The surface this nanobody covered was built mostly from beta strands, with a few loops alongside, and mixed hydrophobic side chains with charged ones. It belonged to the anaphase-promoting complex subunit 4 WD40 domain-containing protein of Eutrema salsugineum, of which the sequence here may be a single domain.

Target: MATLDSGTTCSSWNHSGHRLATGSLDGILSVYDSPVPSSSSSSSFTCTSKVRVSESSVAKIVWLPSEYGDAVACICEDGSLSIWEEVSEDTHALEWKSCKSIKNQSSQVLDVQFGVSRKSLKMVAAYSDGYLRVFELLNPLELKNWQLQVAYSYTTSLTSRL

Starting nanobody: DVQLVESGGGLVQPGGSLRLSCAASGDISSINLMGWYRQAPGKQRELVATISSRGIINYADSVKGRFTISRDNAKNTVYLQMNSLRPEDTAVYYCNAVKQKEDFTLKDYWGQGTLVTVSS

Co-folded model of the target and the binder:
């Protein structure tokens, strides 16, 4: 099994279990691939990519559904959220590119989950202000344009304990 | 800046109806979601209904089938038609508008609220 960097703060396996994404204290996303041939468990995967996604620590990484390629959402300690995907432009080189990236505002993103509903990709984001917000990907071929559709309260209230 | 002004609140008997209006003004070009929230005395504010700029609607379970949210884009106005009102619908109703800035950064705007009292 390969050794992870000492600054690693979070990790997430993709759906197939062949790729591991890690985040670091200094805002680096690292991706490791598991080779197909049997090898010792200490050498079962190799770091194939590193990219800076933030100036702040990466708090959480969530893979998008595999139908949408190899892509992750990164949540950082500054409360920001960004979407990154592995692309192969008109070369053989693979790289991770930001589809969107912004600094935190007054309300921070704490967690995300993805789901497919009625053939569209949805992202549910939990915000520090006590609401879940659902975004829909407008173009399934590009991970760039997400539209806020609905909000739900997740803050504890008198009606929530039945 | 966005300004929201609610109207249409009042006193009504159980089973009655009211229609709330929320007029938006100011810098309204990038508002993606509007909605209604309510706060009963001693309780936390709760979501009632939302409507997106594309017309996607969501209702709280407690009001589904009784309340209808709609949007008049020409007047920049959102309405809440409240039918079959119950005493538990008594609350101050607040209009909300959400600008979606680039990516997932949001800015919320709130009205001053309009009181709805359902009492026999």
């Amino acid at each position: 099994m390969a050794t992870l960097d000492s600054g690693t703060t979070c990790s997430s396996w993709n759906h197939s279990g062949h790729r591991l994404a890690t985040g670091s204290l200094d805002g680096i996303l690292s991706v490791y691939d598991s080779p197909v041939p049997s090898s010792s468990s200490s050498s079962s995967f190799t770091c194939t990519s590193k990219v800076r996604v933030s100036e702040s620590s990466v708090a959480k990484i969530v893979w998008l559904p595999s139908e949408y390629g190899d892509a992750v959402a990164c949540i950082c300690e500054d409360g920001s959220l960004s979407i990154w995907e592995e692309v192969s432009e008109d070369t053989h080189a693979l790289e991770w590119k930001s589809c969107k990236s912004i600094k935190n505002q007054s309300s921070q993103v704490l967690d995300v989950q993805f789901g497919v509903s009625r053939k569209s990709l949805k992202m549910v984001a939990a915000y520090s202000d006590g609401y879940l917000r659902v975004f829909e990907l407008l173009n399934p071929l590009e991970l760039k344009n997400w539209q806020l559709q609905v909000a739900y309260s997740y803050t504890t209230s008198l009606t929530s304990r039945l | 800046d966005v300004q929201l002004v609610e109207s249409g609140g009042g006193l009504v008997q159980p089973g009655g109806s009211l229609r709330l209006s929320c007029a938006a003004s100011g810098d309204i070009s990038s508002i993606n979601l509007m909605g209604w929230y309510r706060q009963a005395p001693g309780k936390q504010r709760e979501l009632v209904a939302t409507i997106s700029s594309r017309g996607i609607i969501n209702y709280a379970d407690s009001v589904k089938g009784r309340f209808t949210i709609s949007r008049d884009n020409a007047k920049n106005t959102v309405y809440l038609q409240m039918n079959s009102l119950r005493p538990e619908d008594t609350a101050v109703y607040y209009c909300n508008a959400v600008k979606q800035k680039e990516d997932f950064t949001l800015k919320d705007y709130w009205g001053q609220g309009t009181l709805v009292t359902v009492s026999s």

Every structure and binding effect described here came from computation, and none is an experimental finding. Residues are numbered sequentially along each chain, not by an antibody scheme. At each step a script mutated the parent, meaning the best design so far.

The first step changed the binder's phenylalanine 104 to tyrosine. This CDR3 ring had nestled among the target's Leu81, Ile83, Met123, Phe135 and Trp146. The tyrosine form was predicted to perform worse than the parent. It gave no reliable pose, but a hydroxyl is plausibly costly to bury in so greasy a pocket.

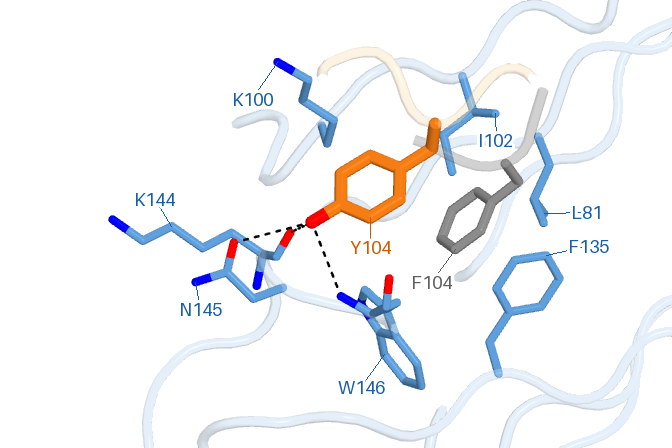
Phenylalanine 104 to tyrosine near the target's Leu81, Phe135 and Trp146, with the old side chain gray, the new one orange and target residues blue. Each close-up shows one of several predicted models, with close polar atoms joined by dashes; the text follows the consensus of the predictions, so the two can differ.

Next came isoleucine 56 to phenylalanine, aspartate 103 to glutamine and phenylalanine 104 to isoleucine. Ile56 had rested on the target's Gln149, Asp103 on its Lys100 to Ile102 stretch, and Phe104 in the pocket. Predicted binding was severely impaired. The model could not place the variant confidently; an underfilled pocket is one possible cause.

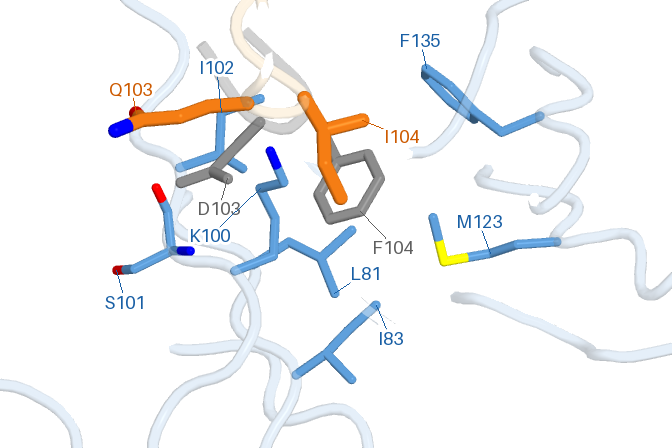
Phenylalanine 104 to isoleucine and aspartate 103 to glutamine, with the target's Leu81, Lys100 and Phe135.

Leucine 33 to glycine was paired with asparagine 58 to glutamine. The leucine had lain against the target's Leu148 and Val150, the asparagine against Val150 and Tyr152. The variant's modelled hold was far looser than the parent's. Its pose was uncertain, though glycine would presumably leave that hydrophobic patch uncovered.

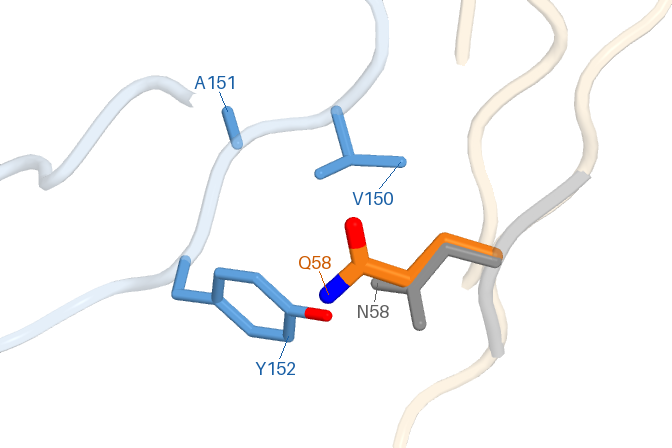
Asparagine 58 to glutamine, laid onto the parent's pose beside the target's Val150, Ala151 and Tyr152.

The following step combined asparagine 58 to methionine, glutamine 100 to leucine and glutamate 102 to methionine. The binder's Gln100 had hydrogen-bonded to the target backbone at Trp146 and Leu148, and Glu102 had formed a salt bridge with the target's Lys100. The computed interface was plausibly much less stable. No trustworthy pose emerged, but these nonpolar replacements could not have made the same polar bonds.

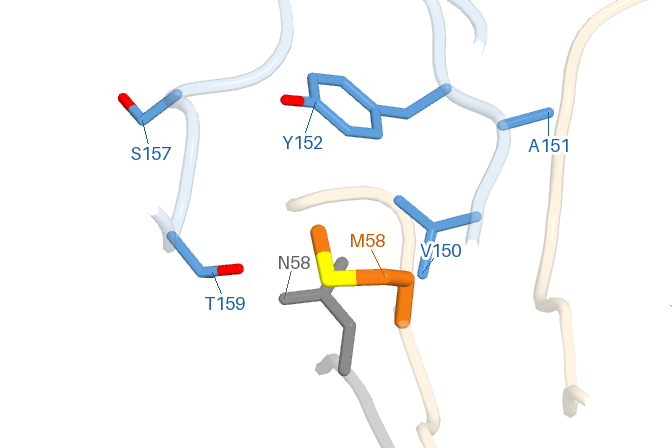
Asparagine 58 to methionine, with the target's Val150, Ala151 and Tyr152.

Then came arginine 54 to leucine, valine 98 to tyrosine and aspartate 103 to glutamate. Arg54 had paired with the target's Glu136, Val98 had touched its Leu148, and Asp103 had sat by its Lys100. Predicted affinity was reduced. Without a dependable structure, the loss could not be assigned to any one mutation.

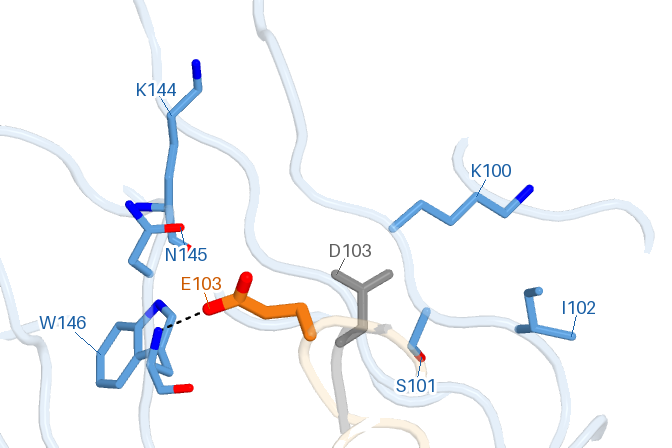
Aspartate 103 to glutamate, with the target's Lys100, Asn145 and Trp146.

Valine 98 to glutamate was tried alone, again replacing the side chain on the target's Leu148. The variant was predicted to bind about as well, and the parent stayed. Glu98 kept that contact and gained a salt bridge to the target's Arg133, while the binder's Leu106 lost touch with Leu148. Gain and loss may have cancelled.

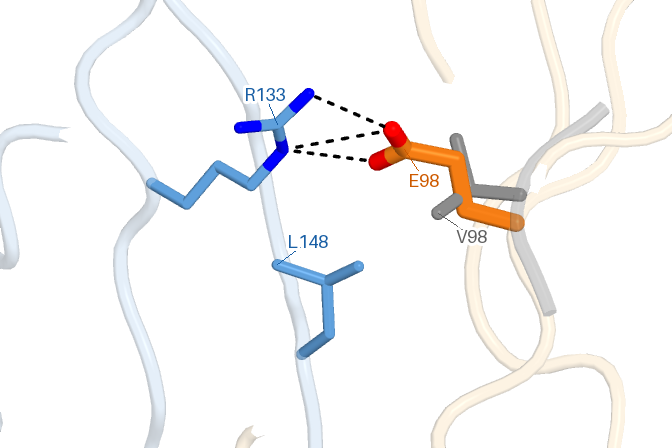
Valine 98 to glutamate, with the target's Arg133 and Leu148.

Arginine 54 to glycine removed the CDR2 side chain that had reached the target's Glu136 and Gln147. This form performed worse than the parent in the prediction. No clear pose resulted; lost contact or a floppier loop could be responsible.

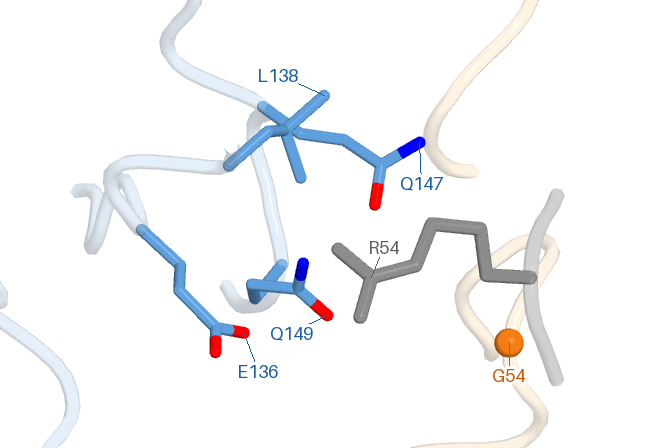
Arginine 54 to glycine, with the target's Glu136, Gln147 and Gln149.

Arginine 54 to isoleucine came with leucine 106 to isoleucine, at a position touching the target's Tyr127, Arg133, Phe135 and Leu148. Predicted binding was preserved, and the parent was kept. Ile54 only grazed the target, and Ile106 retained all but the Leu148 contact. The binder's Tyr37 and Thr50 gained hydrogen bonds to the target backbone, perhaps compensating, so the Glu136 salt bridge did not appear indispensable.

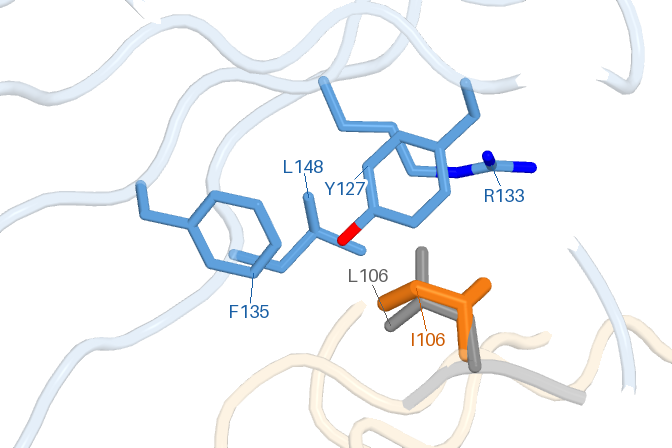
Leucine 106 to isoleucine, with the target's Tyr127, Arg133, Phe135 and Leu148.

Another step made arginine 54 to tyrosine, phenylalanine 104 to valine and aspartate 108 to serine. Besides the Glu136 partner and the pocket ring, this replaced an aspartate that had paired with the target's Arg133 while lying near its like-charged Asp129. The modelled hold was looser. The pose was unresolved, but valine was probably too small for the pocket.

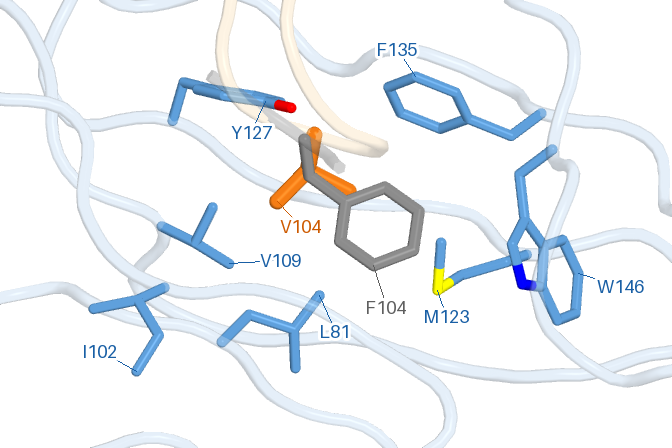
Phenylalanine 104 to valine, with the target's Leu81, Met123, Phe135 and Trp146.

Glutamate 102 to aspartate and aspartate 108 to leucine altered the partners of the target's Lys100 and Arg133, respectively. The computed interface was plausibly more stable, and this variant became the parent. Both new side chains only brushed the target, while the binder's Asp103 gained contact with Trp146. Relief of the repulsion from the target's Asp129 may have helped, though neither mutation was tested alone.

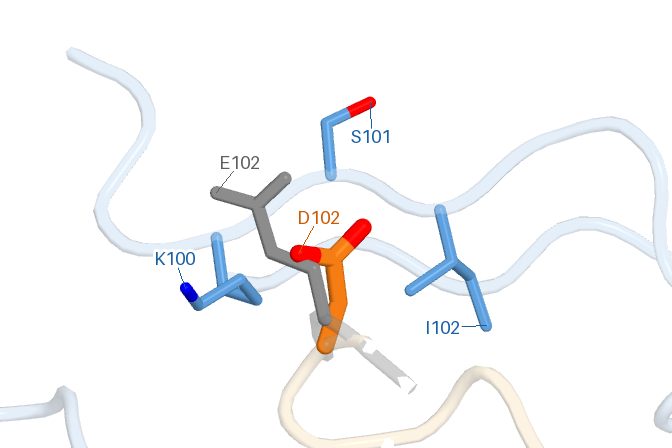
Glutamate 102 to aspartate, with the target's Lys100, Ser101 and Ile102.

In CDR1, asparagine 32 to tyrosine accompanied leucine 33 to tyrosine. Asn32 had skimmed the target's Gln147 and Leu148, and Leu33 had covered Leu148 and Val150. Predicted affinity fell sharply. There was no convincing pose, and the adjacent rings may have been too bulky against this strand.

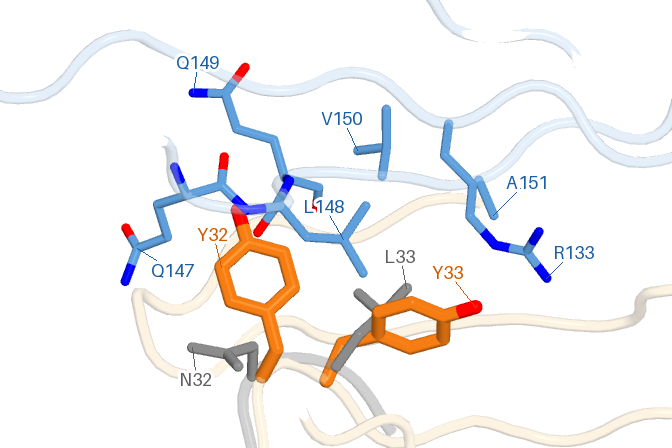
Asparagine 32 to tyrosine and leucine 33 to tyrosine, laid onto the parent's pose near the target's Gln147, Leu148 and Val150.

Glutamine 100 to arginine, aspartate 102 to valine and leucine 108 to phenylalanine followed. The glutamine had bonded to the target backbone at Trp146 and Leu148, whereas the others had made only glancing contact. The variant was predicted to bind far worse. Its placement was unreliable, but disrupting those bonds and shedding an acid near the target's Lys100 are plausible causes.

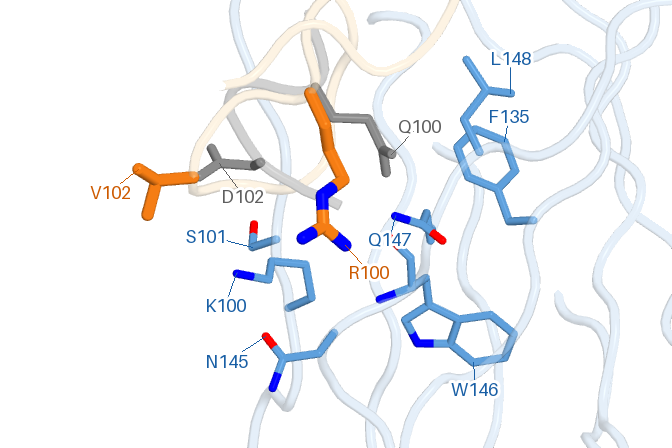
Glutamine 100 to arginine and aspartate 102 to valine, laid onto the parent's pose with the target's Lys100, Trp146 and Leu148.

Lysine 107 to glutamate reversed the charge of a CDR3 residue with no steady target contact. This form was predicted to outperform the parent and replaced it. Glu107 made no steady contact either, so contacts did not explain the gain. A more negative loop may suit a site bearing lysines and an arginine.

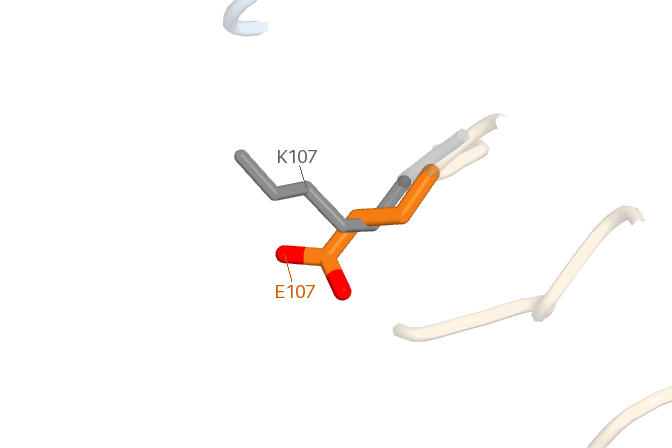
Lysine 107 to glutamate, with no target residue close enough to be drawn.

Valine 98 to glutamate returned, now with lysine 101 to leucine and threonine 105 to leucine. Val98 had touched the target's Leu148, Lys101 had had no steady partner, and Thr105 had grazed the target's Ile102 to Asn104 stretch. Predicted binding improved, and all three were carried forward. Glu98 again paired with the target's Arg133, Leu105 leaned on its Asn104, and Leu101 stayed clear. Since Glu98 alone had been neutral in an earlier parent, the gain may have depended on its companions or the new background.

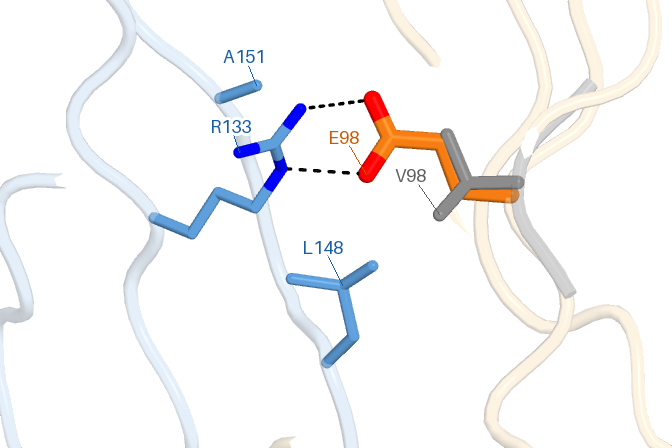
Valine 98 to glutamate, with the target's Arg133, Leu148 and Ala151.

Aspartate 102 to histidine was combined with leucine 106 to isoleucine. In this parent, Asp102 had formed a salt bridge with the target's Lys100, and Leu106 had met Tyr127, Arg133 and Phe135. The modelled hold was far looser. Ile106 kept those contacts, but His102 had no steady partner, and the binder's Asp103 also lost its bridge to Lys100. That made histidine the likelier cause, though it was not isolated.

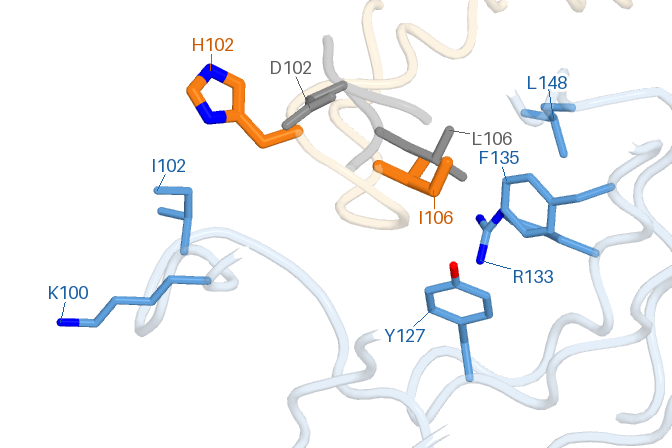
Aspartate 102 to histidine and leucine 106 to isoleucine, with the target's Lys100, Tyr127, Arg133 and Phe135.

Arginine 54 to asparagine came with aspartate 103 to proline and leucine 105 to proline. Arg54 had bonded to the target's Glu136 and Gln147, Asp103 to its Lys100 and the backbone of Asn145 and Trp146, and Leu105 had touched its Asn104. The computed interface was plausibly far less stable. Asn54 hardly reached the target, and both prolines made contact without polar bonds. Those lost bonds and a constrained CDR3 could both have contributed.

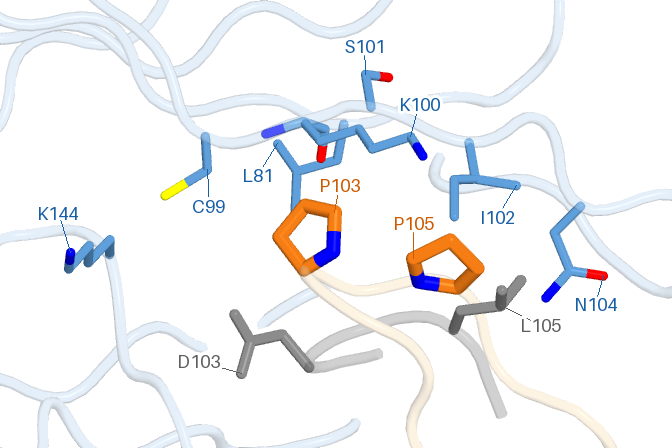
Aspartate 103 to proline and leucine 105 to proline, with the target's Lys100, Ile102 and Asn104.

Leucine 33 to isoleucine was joined by two reversions, aspartate 102 to glutamate and leucine 105 to threonine. The old residues had engaged the target's Leu148 and Val150, its Lys100, and its Asn104, respectively. Predicted affinity was greatly reduced. Ile33 touched more of the strand and Thr105 met the target's Gln105, but Glu102 found no steady partner and the binder's Leu47 and Asn58 lost contacts. Glutamate had reached Lys100 in the starting design, so a shifted fit seems likelier than length alone.

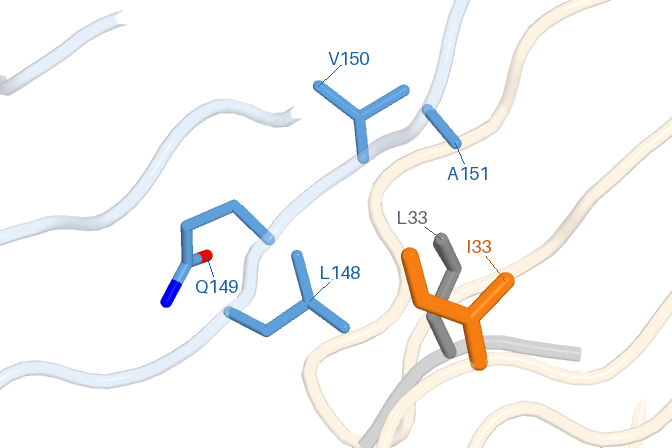
Leucine 33 to isoleucine, with the target's Leu148, Gln149, Val150 and Ala151.

The best design overall carried Glu98, Leu101, Asp102, Leu105, Glu107 and Leu108, all in CDR3. It was predicted to bind far better than the start, with a confidently modelled interface.

Final nanobody: DVQLVESGGGLVQPGGSLRLSCAASGDISSINLMGWYRQAPGKQRELVATISSRGIINYADSVKGRFTISRDNAKNTVYLQMNSLRPEDTAVYYCNAEKQLDDFLLELYWGQGTLVTVSS

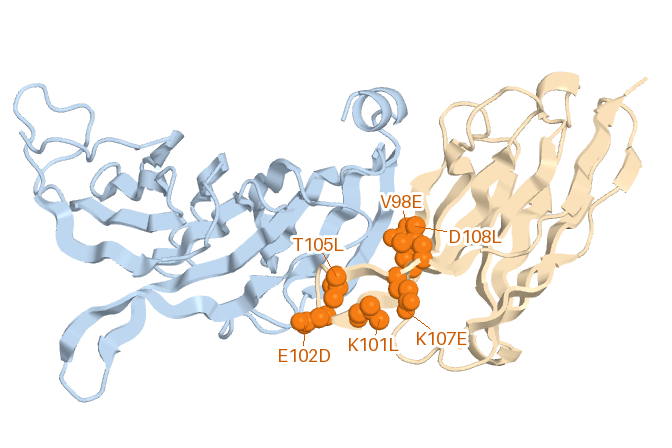
The final complex, with the target pale blue, the binder pale orange and side chains that differ from the start as orange spheres.

The predictions favor a binder with phenylalanine at 104 in the target's hydrophobic pocket, leucine at 33 over its Leu148 and Val150, and an aliphatic side chain at 106 against its Tyr127 and Phe135. They favor glutamine at 100 to bond with the target backbone, aspartates at 102 and 103 facing its Lys100, and glutamate at 107. Glutamate at 98 suited the target's Arg133 without helping on its own, and arginine at 54 suited its Glu136 but was replaceable in one pairing.

The predictions argue against tyrosine at 104 and glycine at 54. On weaker evidence from combined mutations, they also disfavor smaller residues at 104, bulky rings in CDR1, prolines in CDR3, an acid at 108 beside the target's Asp129, and giving up the negative charge that faces its Lys100.